The site on this SRPBCC family protein posed a mixed chemical problem: an antibody Fv had to cover a patch of aromatic side chains and exposed backbone while accommodating a border of many glutamates and a few basic residues. The structures and binding effects described here, however plausible, were computed rather than measured.

Target: MEYFRIREVETTEEEIQQRLSLANLDELSTQIFNLDTPNGEEVAIGGLWGEFTLTRSTIKGGVRFTLLECPNALSWTVTTGYPPAPEALVVHMTINRQEIKPEFNEELEEFIEDHCECLEEFLSIVKLGSM

Starting Fv, numbered sequentially along each chain: VH: EVQLEESGPELVRPGTSVKISCKASGYFFKAYRIGWVKQRPGHGFEWIGDINPLFGRTTNNEKFRGKAILTADTSSSTAYMQLSSLTSEDSAVYFCARKNIIFPEDIYWGQGTSVTVSS VL: DIVLTQAAFSNPVTLGASASISCRSSKSLVDGDGETALYWYLQKPGQSPQLLIYQASNRHSGAPDRFSGSGSGTDFTLRISRVEAEDVGVYYCAQDYESPLTFGGGTKLEIK

Predicted starting complex, target first:
């Protein structure tokens, strides 16, 4: 199953890759939170699905976040500069299921919406390292 | 360790309300759902509903509409169930359980709260 | 609502023998990914339910290895090899395929 959001946010692939980090997840979502300091590209988190290891990887266009232990391979990407919307921020979430409960679907819809709202706010702020 | 401690037994009169608590410890309360079930002799277990403390949202069995209200207080790591307009049919043991939507085997139960409605 | 049907009593078994407990669902519990949303619980008197089997056949880490689950679709079986005195109680099947979650009526394990 897939969930897409397209937001009109002025940003770059490089800005996404530099600023979306595992150290400050509270700026990126109200629904996930750090349980520890990051170790490389991994961090222990709490969130709407329980306690997981969140991983981050650099991809073409931005970054990918993955719940490492999730048997359904829940992950999402935050990208720009490529289809389907090269001039916008694209958040694409996938879960390796053909069927999920309506209640869980509602929570995933709320998560991706919250994440987009946080990203719009976060990415609208002048980059600290470039000032 | 994960623990769910429910409030003590209740002896109440018909037509009143009661509020049962389920205090959680040993884990990050906001990260897991709390479900509630009712057990009566001869009727087995009946699911009442679930609350997700992170969203503050509930999924409820329609059979308990207007009877049971689920809430959660993240500052005290406590889930609540309020039963209203009590009748003898509400006399039961009520269990809370910590649930995980991704790992259905990851479940922990409270000890149960006995509610007795008597005239 | 999905109805789960169990006999109220098992066939009595001798300590150390095997026992089987059946559960029949009014509807298939297999989802679009092939997973079966059927669970087995044991409840001892005055205690909370204890999960034994999840997704029809997976043994919970807290359950003794003499417990096993089988079946798919609508017909399910919990098997207990080498029944011990501590296995006495009421066994419930439960489904989480669709809302509302429902439970079987329970099967009491009897020892001769």
């Amino acid at each position: 199953m897939e969930y897409f959001r397209i937001r009109e946010v002025e940003t770059t692939e490089e800005e996404i890759q530099q600023r979306l980090s595992l150290a400050n997840l509270d700026e990126l979502s109200t629904q996930i939170f750090n349980l520890d300091t990051p170790n490389g590209e991994e961090v222990a988190i709490g969130g709407l699905w329980g306690e997981f290891t969140l991983t981050r990887s650099t991809i073409k266009g931005g970054v990918r976040f993955t719940l490492l232990e999730c048997p359904n391979a829940l992950s999402w990407t935050v990208t720009t500069g490529y289809p389907p919307a090269p001039e916008a921020l694209v958040v694409h979430m996938t879960i390796n299921r053909q069927e999920i409960k309506p209640e869980f679907n509602e929570e995933l819809e709320e998560f991706i919406e919250d994440h987009c709202e946080c990203l719009e706010e976060f990415l609208s702020i002048v980059k600290l390292g470039s000032m | 360790e994960v623990q769910l401690e429910e409030s003590g037994p209740e002896l109440v009169r018909p037509g009143t309300s009661v509020k049962i608590s389920c205090k959680a410890s040993g884990y990050f309360f906001k990260a897991y759902r709390i479900g509630w079930v009712k057990q009566r002799p001869g009727h087995g277990f009946e699911w009442i509903g679930d609350i997700n403390p992170l969203f503050g949202r509930t999924t409820n069995n329609e059979k308990f509409r207007g009877k049971a209200i689920l809430t959660a207080d993240t500052s005290s790591s406590t889930a609540y169930m309020q039963l209203s307009s009590l009748t003898s049919e509400d006399s039961a043991v009520y269990f809370c359980a910590r649930k995980n939507i991704i790992f259905p085997e990851d479940i922990y139960w409270g000890q149960g709260t006995s509610v007795t409605v008597s005239s | 609502d999905i109805v789960l049907t169990q006999a109220a009593f098992s066939n009595p078994v001798t300590l150390g023998a095997s026992a089987s407990i059946s559960c029949r669902s009014s509807k298939s519990l297999v989802d679009g990914d092939g997973e079966t949303a059927l669970y087995w619980y044991l409840q001892k008197p005055g205690q909370s339910p204890q999960l034994l089997i999840y997704q029809a056949s997976n043994r919970h880490s807290g359950a003794p290895d003499r417990f096993s689950g089988s079946g798919s679709g609508t017909d399910f079986t919990l098997r207990i090899s080498r029944v011990e005195a501590e296995d006495v109680g009421v066994y419930y099947c439960a489904q989480d395929y669709e809302s509302p979650l429902t439970f079987g009526g329970g099967t009491k394990l009897e020892i001769k």

The first step, heavy-chain A31->R, replaced a CDR-H1 alanine that lay against target G50 and shared a backbone hydrogen bond with it. The mutation was expected to lower affinity sharply. The arginine reached target F33 and G47 but left G50, suggesting that this close backbone approach had little room for a long side chain.

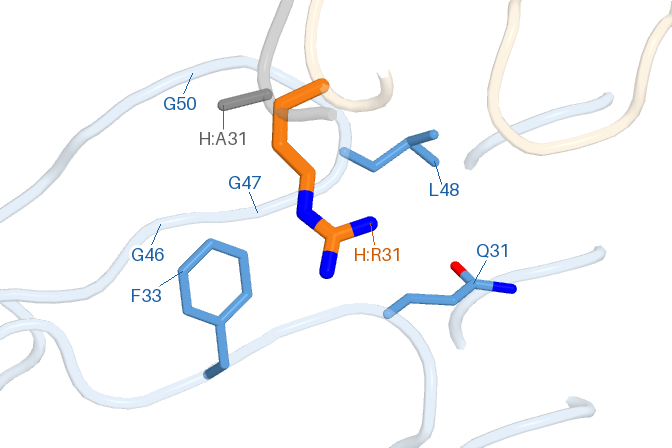
Heavy-chain A31->R near target F33, G47 and G50, with the old side chain gray, the new one orange and target residues blue. These views use one predicted model apiece and draw its polar contacts as dashes; a bond that most other predictions lack is treated as absent in the text.

Heavy-chain I102->F changed a CDR-H3 residue nestled among target W49, F52, C70, P71 and F104. This binder was predicted to engage the target more tightly than the starting design and became the current lead. The ring kept those neighbors and added N72, L74 and I95, probably filling a largely hydrophobic pocket more completely.

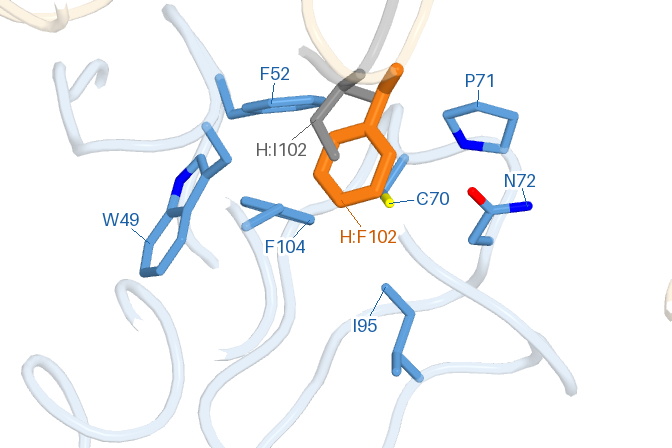
Heavy-chain I102->F among target W49, F52, P71, I95 and F104.

Heavy-chain F28->W/Y32->S/F102->Y altered that pocket residue along with F28, which touched target F33, L35, G46 and E51, and Y32, which covered target G50 and E51. Relative to the current lead, the modelled association weakened greatly. No reliable bound arrangement emerged, leaving the responsible mutation unknown.

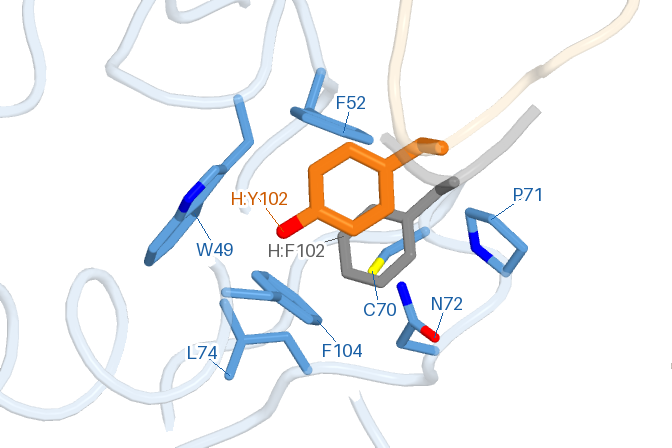
Heavy-chain F102->Y with target W49, F52, P71 and F104.

Heavy-chain F103->M removed a ring resting on target F52 and P71. Affinity was expected to fall steeply. Methionine retained only P71, and some CDR-H1 contacts disappeared, so the cost may have extended beyond the mutated position.

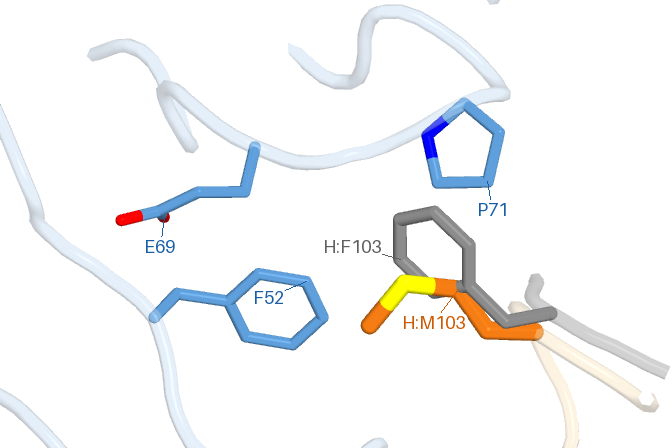
Heavy-chain F103->M beside target F52, E69 and P71.

Light-chain G32->L added a side chain where the CDR-L1 backbone hydrogen-bonded to target E99. The variant was predicted to bind about as tightly as the current lead and was not retained. Leucine touched target Q98 and E99 and made backbone hydrogen bonds to both, apparently without net benefit at this polar edge.

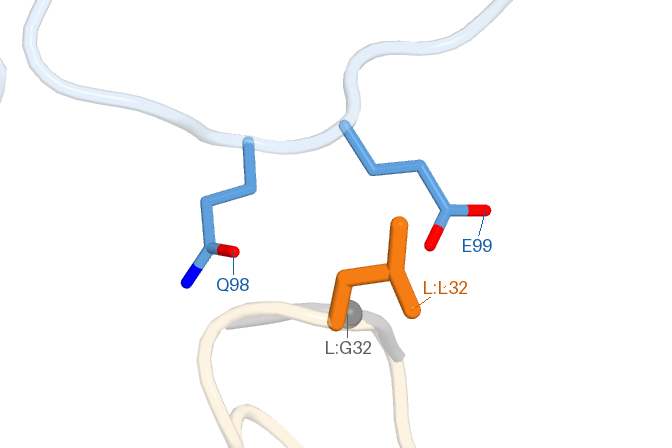
Light-chain G32->L beside target Q98 and E99.

The next step combined heavy-chain Y32->I/F103->Y with light-chain D33->G. The two rings had contacted target G50 and E51, and F52 and P71, respectively; the aspartate had paired with target R97 and bonded to the backbone of Q98 and E99. Together, the mutations greatly weakened the computed association. The complex could not be modelled with confidence, nor the effects separated.

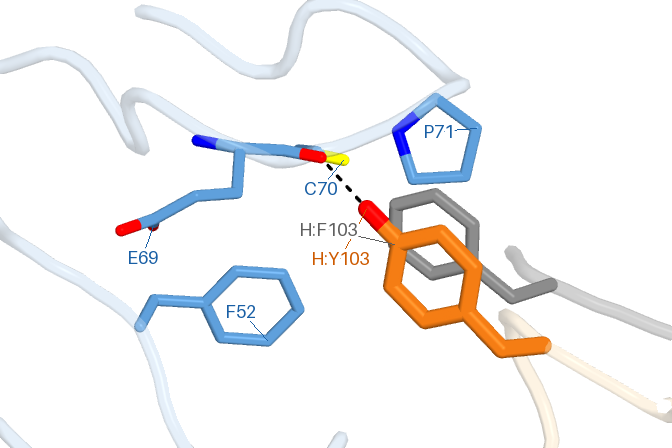
Heavy-chain F103->Y near target F52, E69, C70 and P71.

Heavy-chain K30->S/F102->Y came with light-chain G32->S, changing residues that met target F33, the pocket and target E99, respectively. The set was expected to lower affinity severely, and its placement on the target was uncertain. Tyrosine at heavy-chain 102 had now accompanied two large losses, perhaps because burying its hydroxyl was costly, but it was never tested alone.

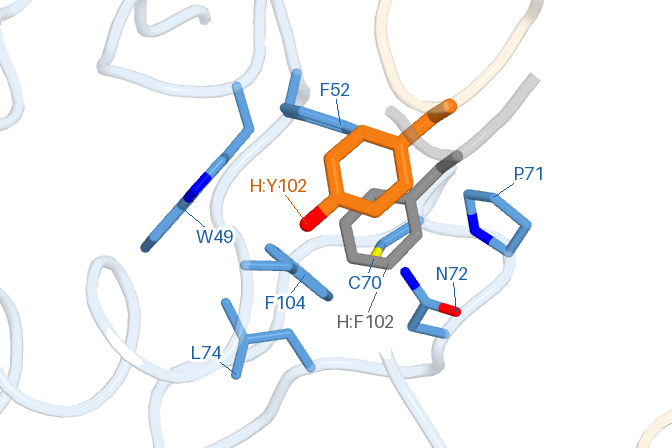
Heavy-chain F102->Y amid target W49, C70, N72 and L74.

Heavy-chain I101->V shortened a side chain lying against target W49 and F104. This binder was predicted to hold the target less tightly than the current lead. Valine kept W49 but lost F104, suggesting that the position needed enough length to reach both rings.

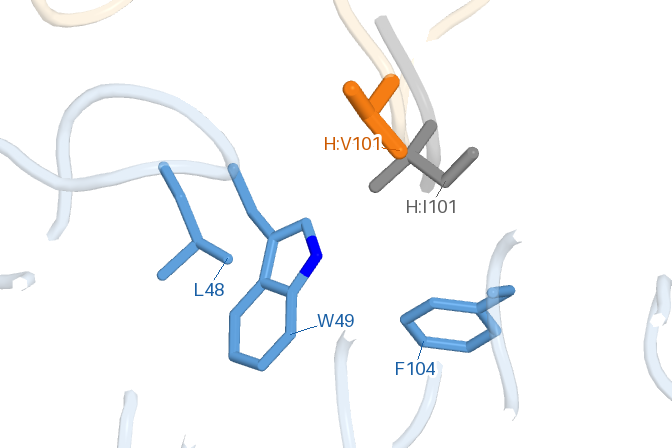
Heavy-chain I101->V near target L48, W49 and F104.

Heavy-chain Y27->L/Y32->F/R33->S replaced a tyrosine grazing target E51, another bonded to the E51 backbone, and an arginine paired with target E107. The modelled association became much weaker. Neither leucine nor serine made a lasting contact, and phenylalanine touched only target G50. Losing both hydrogen bonding and a salt bridge plausibly hurt, though their shares were unresolved.

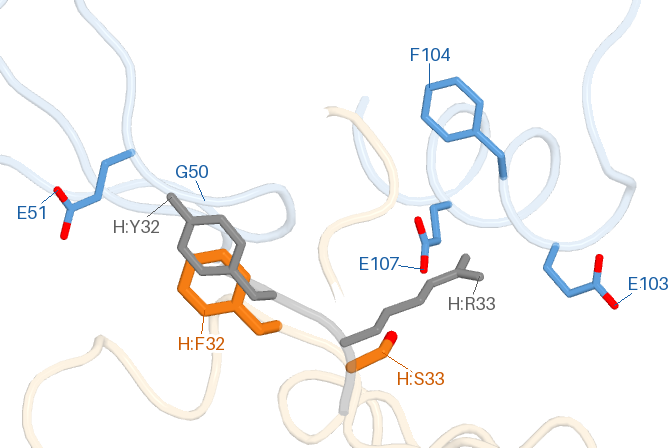
Heavy-chain Y32->F/R33->S with target G50, E51 and E107.

Light-chain D33->Y exchanged the aspartate that engaged target R97 and the backbone of Q98 and E99. It was expected to reduce affinity. Tyrosine leaned on R97 without the salt bridge or hydrogen bonds, so a compact carboxylate seemed better suited to this target loop.

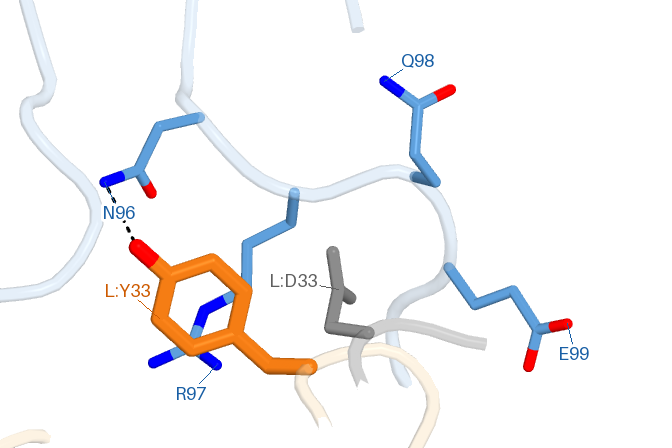
Light-chain D33->Y beside target R97, Q98 and E99.

Heavy-chain R57->K/I101->M/F102->W changed the arginine bridging target E106 and E110, the isoleucine against target W49 and F104, and the pocket phenylalanine. Predicted binding was far looser than for the current lead. Lysine and methionine preserved their partners, but tryptophan lost target I95, and CDR-H2 lost contacts with target E107. The larger ring may have fitted poorly, although no variant isolated it.

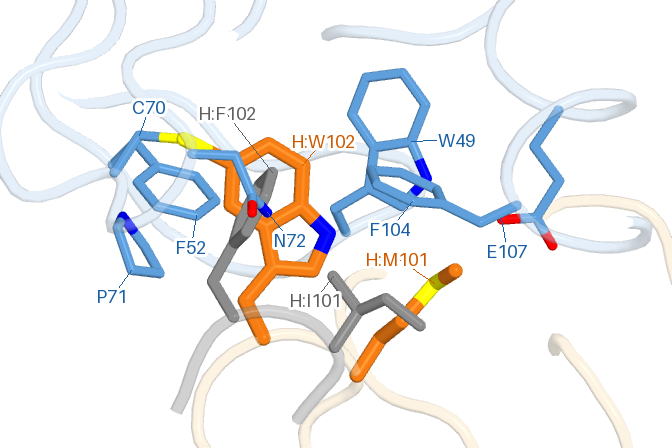
Heavy-chain I101->M/F102->W among target W49, F52, F104 and E107.

Heavy-chain K30->D/Y32->E/R33->Y altered CDR-H1 contacts with target F33, G50, E51 and E107. The computed association weakened drastically, and no dependable binding geometry was found. Making the loop more negative beside target glutamates could have caused repulsion.

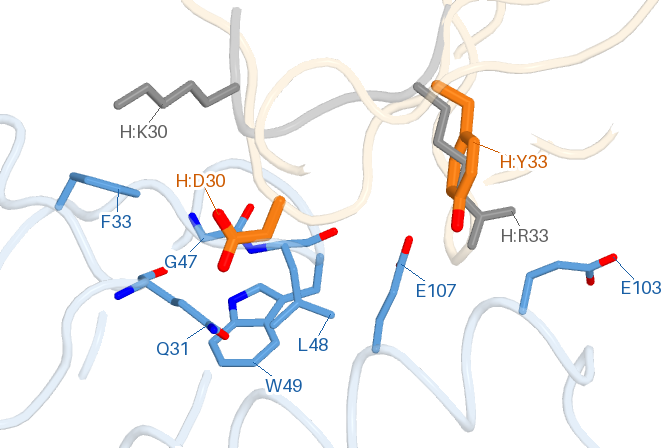
Heavy-chain K30->D/R33->Y, laid onto the earlier design's pose, near target F33, W49 and E107.

Heavy-chain T59->R replaced a CDR-H2 threonine touching target E103. Affinity was expected to drop substantially. Arginine still touched E103 but formed no salt bridge, while heavy-chain F28 lost contacts elsewhere. The local contacts did not explain so large a penalty.

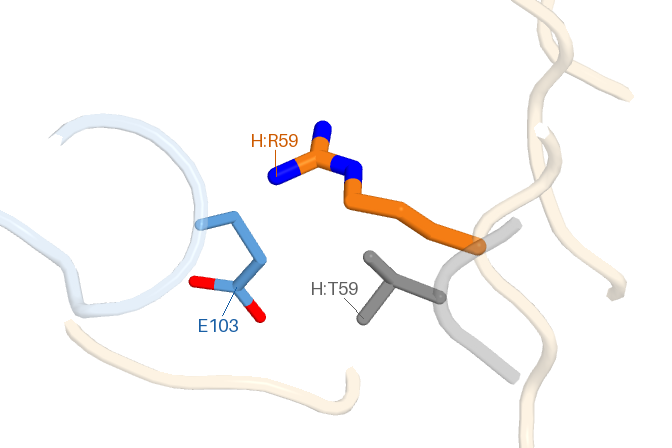
Heavy-chain T59->R beside target E103.

Heavy-chain K30->R/A31->G/I101->E changed the lysine on target F33, the alanine on target G50 and the isoleucine on target W49 and F104. This binder was predicted to engage more tightly than the current lead, and all three mutations were carried forward. Arginine kept F33, while glycine only brushed the surface. Glutamate still reached both rings and gained a salt bridge and backbone hydrogen bond to target R97, which gave up its salt bridges to light-chain D31 and D33. That new pairing offered a plausible explanation, but the gain belonged to the whole set.

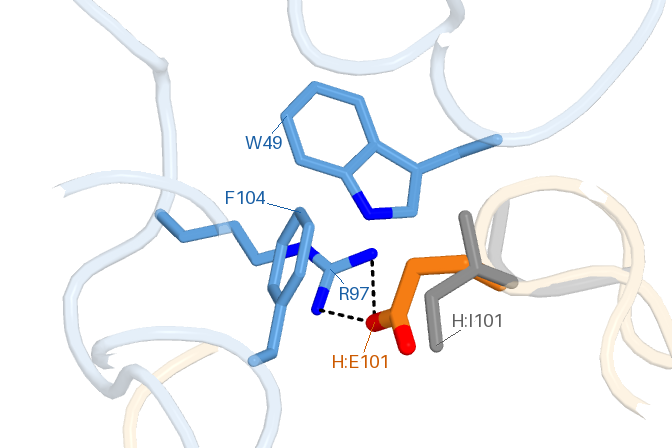
Heavy-chain I101->E with target W49, R97 and F104.

Heavy-chain F103->V replaced the ring on target F52 and P71. Relative to the new lead, it scarcely altered the predicted association, and phenylalanine stayed. Like methionine earlier, valine kept only P71, so losing F52 could not by itself explain methionine's penalty. The changed background or a restored backbone bond between heavy-chain G31 and target G50 may have compensated.

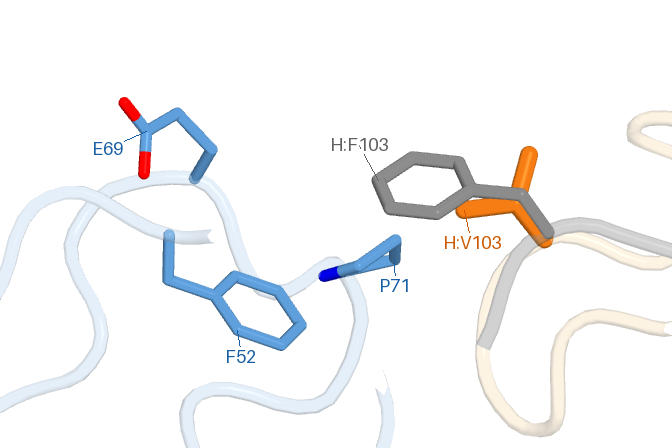
Heavy-chain F103->V near target F52, E69 and P71.

Light-chain G32->T changed the glycine whose backbone bonded to target E99. It was expected to leave affinity essentially intact and was not adopted. Threonine added contact with target Q98 and a hydrogen bond to E99, perhaps offset by light-chain D33 losing its bond to the E99 backbone.

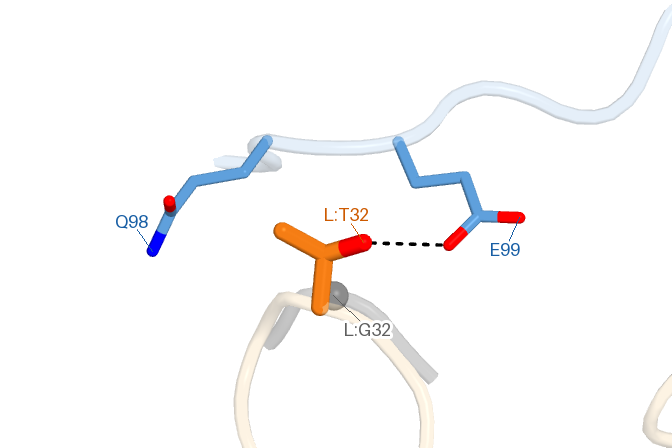
Light-chain G32->T beside target Q98 and E99.

Heavy-chain Y27->H swapped a ring that only skimmed target E51. The variant was modelled as binding about as tightly as the current lead, which remained in place. Histidine made similarly slight contact, consistent with a peripheral position.

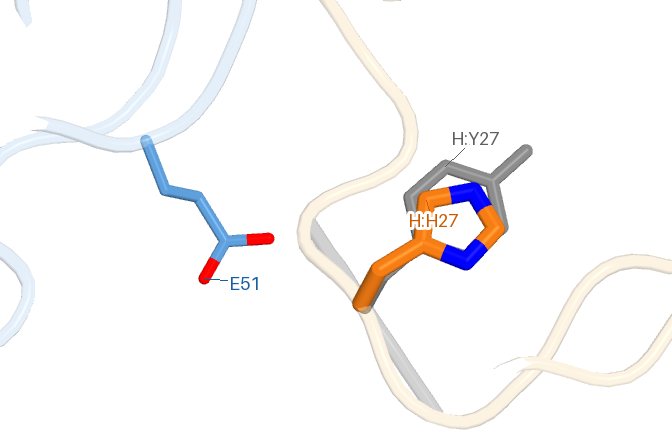
Heavy-chain Y27->H near target E51.

The best design overall carried heavy-chain K30->R/A31->G/I101->E/F102 in place of the original residues, the phenylalanine coming from I102->F. It was predicted to bind far better than the starting Fv, through a confidently modelled interface.

Final Fv: VH: EVQLEESGPELVRPGTSVKISCKASGYFFRGYRIGWVKQRPGHGFEWIGDINPLFGRTTNNEKFRGKAILTADTSSSTAYMQLSSLTSEDSAVYFCARKNEFFPEDIYWGQGTSVTVSS VL: DIVLTQAAFSNPVTLGASASISCRSSKSLVDGDGETALYWYLQKPGQSPQLLIYQASNRHSGAPDRFSGSGSGTDFTLRISRVEAEDVGVYYCAQDYESPLTFGGGTKLEIK

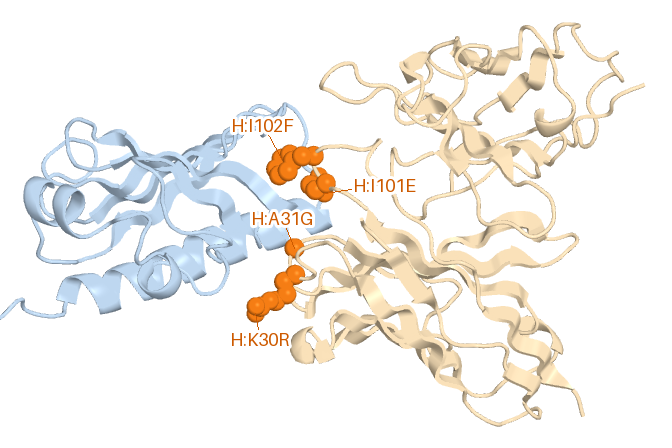
The final complex, with the target pale blue, the binder pale orange and side chains differing from the start shown as orange spheres.

For this target, the predictions favored phenylalanine at heavy-chain 102, in the pocket around target W49, F52 and F104. Beside it, heavy-chain 101 seemed to need enough length to span target W49 and F104, with glutamate also reaching target R97. A small residue suited heavy-chain 31, and the best design kept aromatic heavy-chain F28 and Y32 against target E51. Around this core it retained heavy-chain R33 and R57 against the target's helical glutamates, light-chain D33 against the target's Q98 and E99 backbone, and light-chain D96 against target K101.

Heavy-chain 27 and light-chain 32 tolerated single changes without predicted gain, as did heavy-chain 103 with valine. The predictions argued against arginine at heavy-chain 31 or 59, valine at 101, methionine at 103 and tyrosine at light-chain 33. More tentatively, because the evidence came from combined mutations, they disfavored tyrosine or tryptophan in the pocket and a CDR-H1 made acidic or stripped of its polar anchors.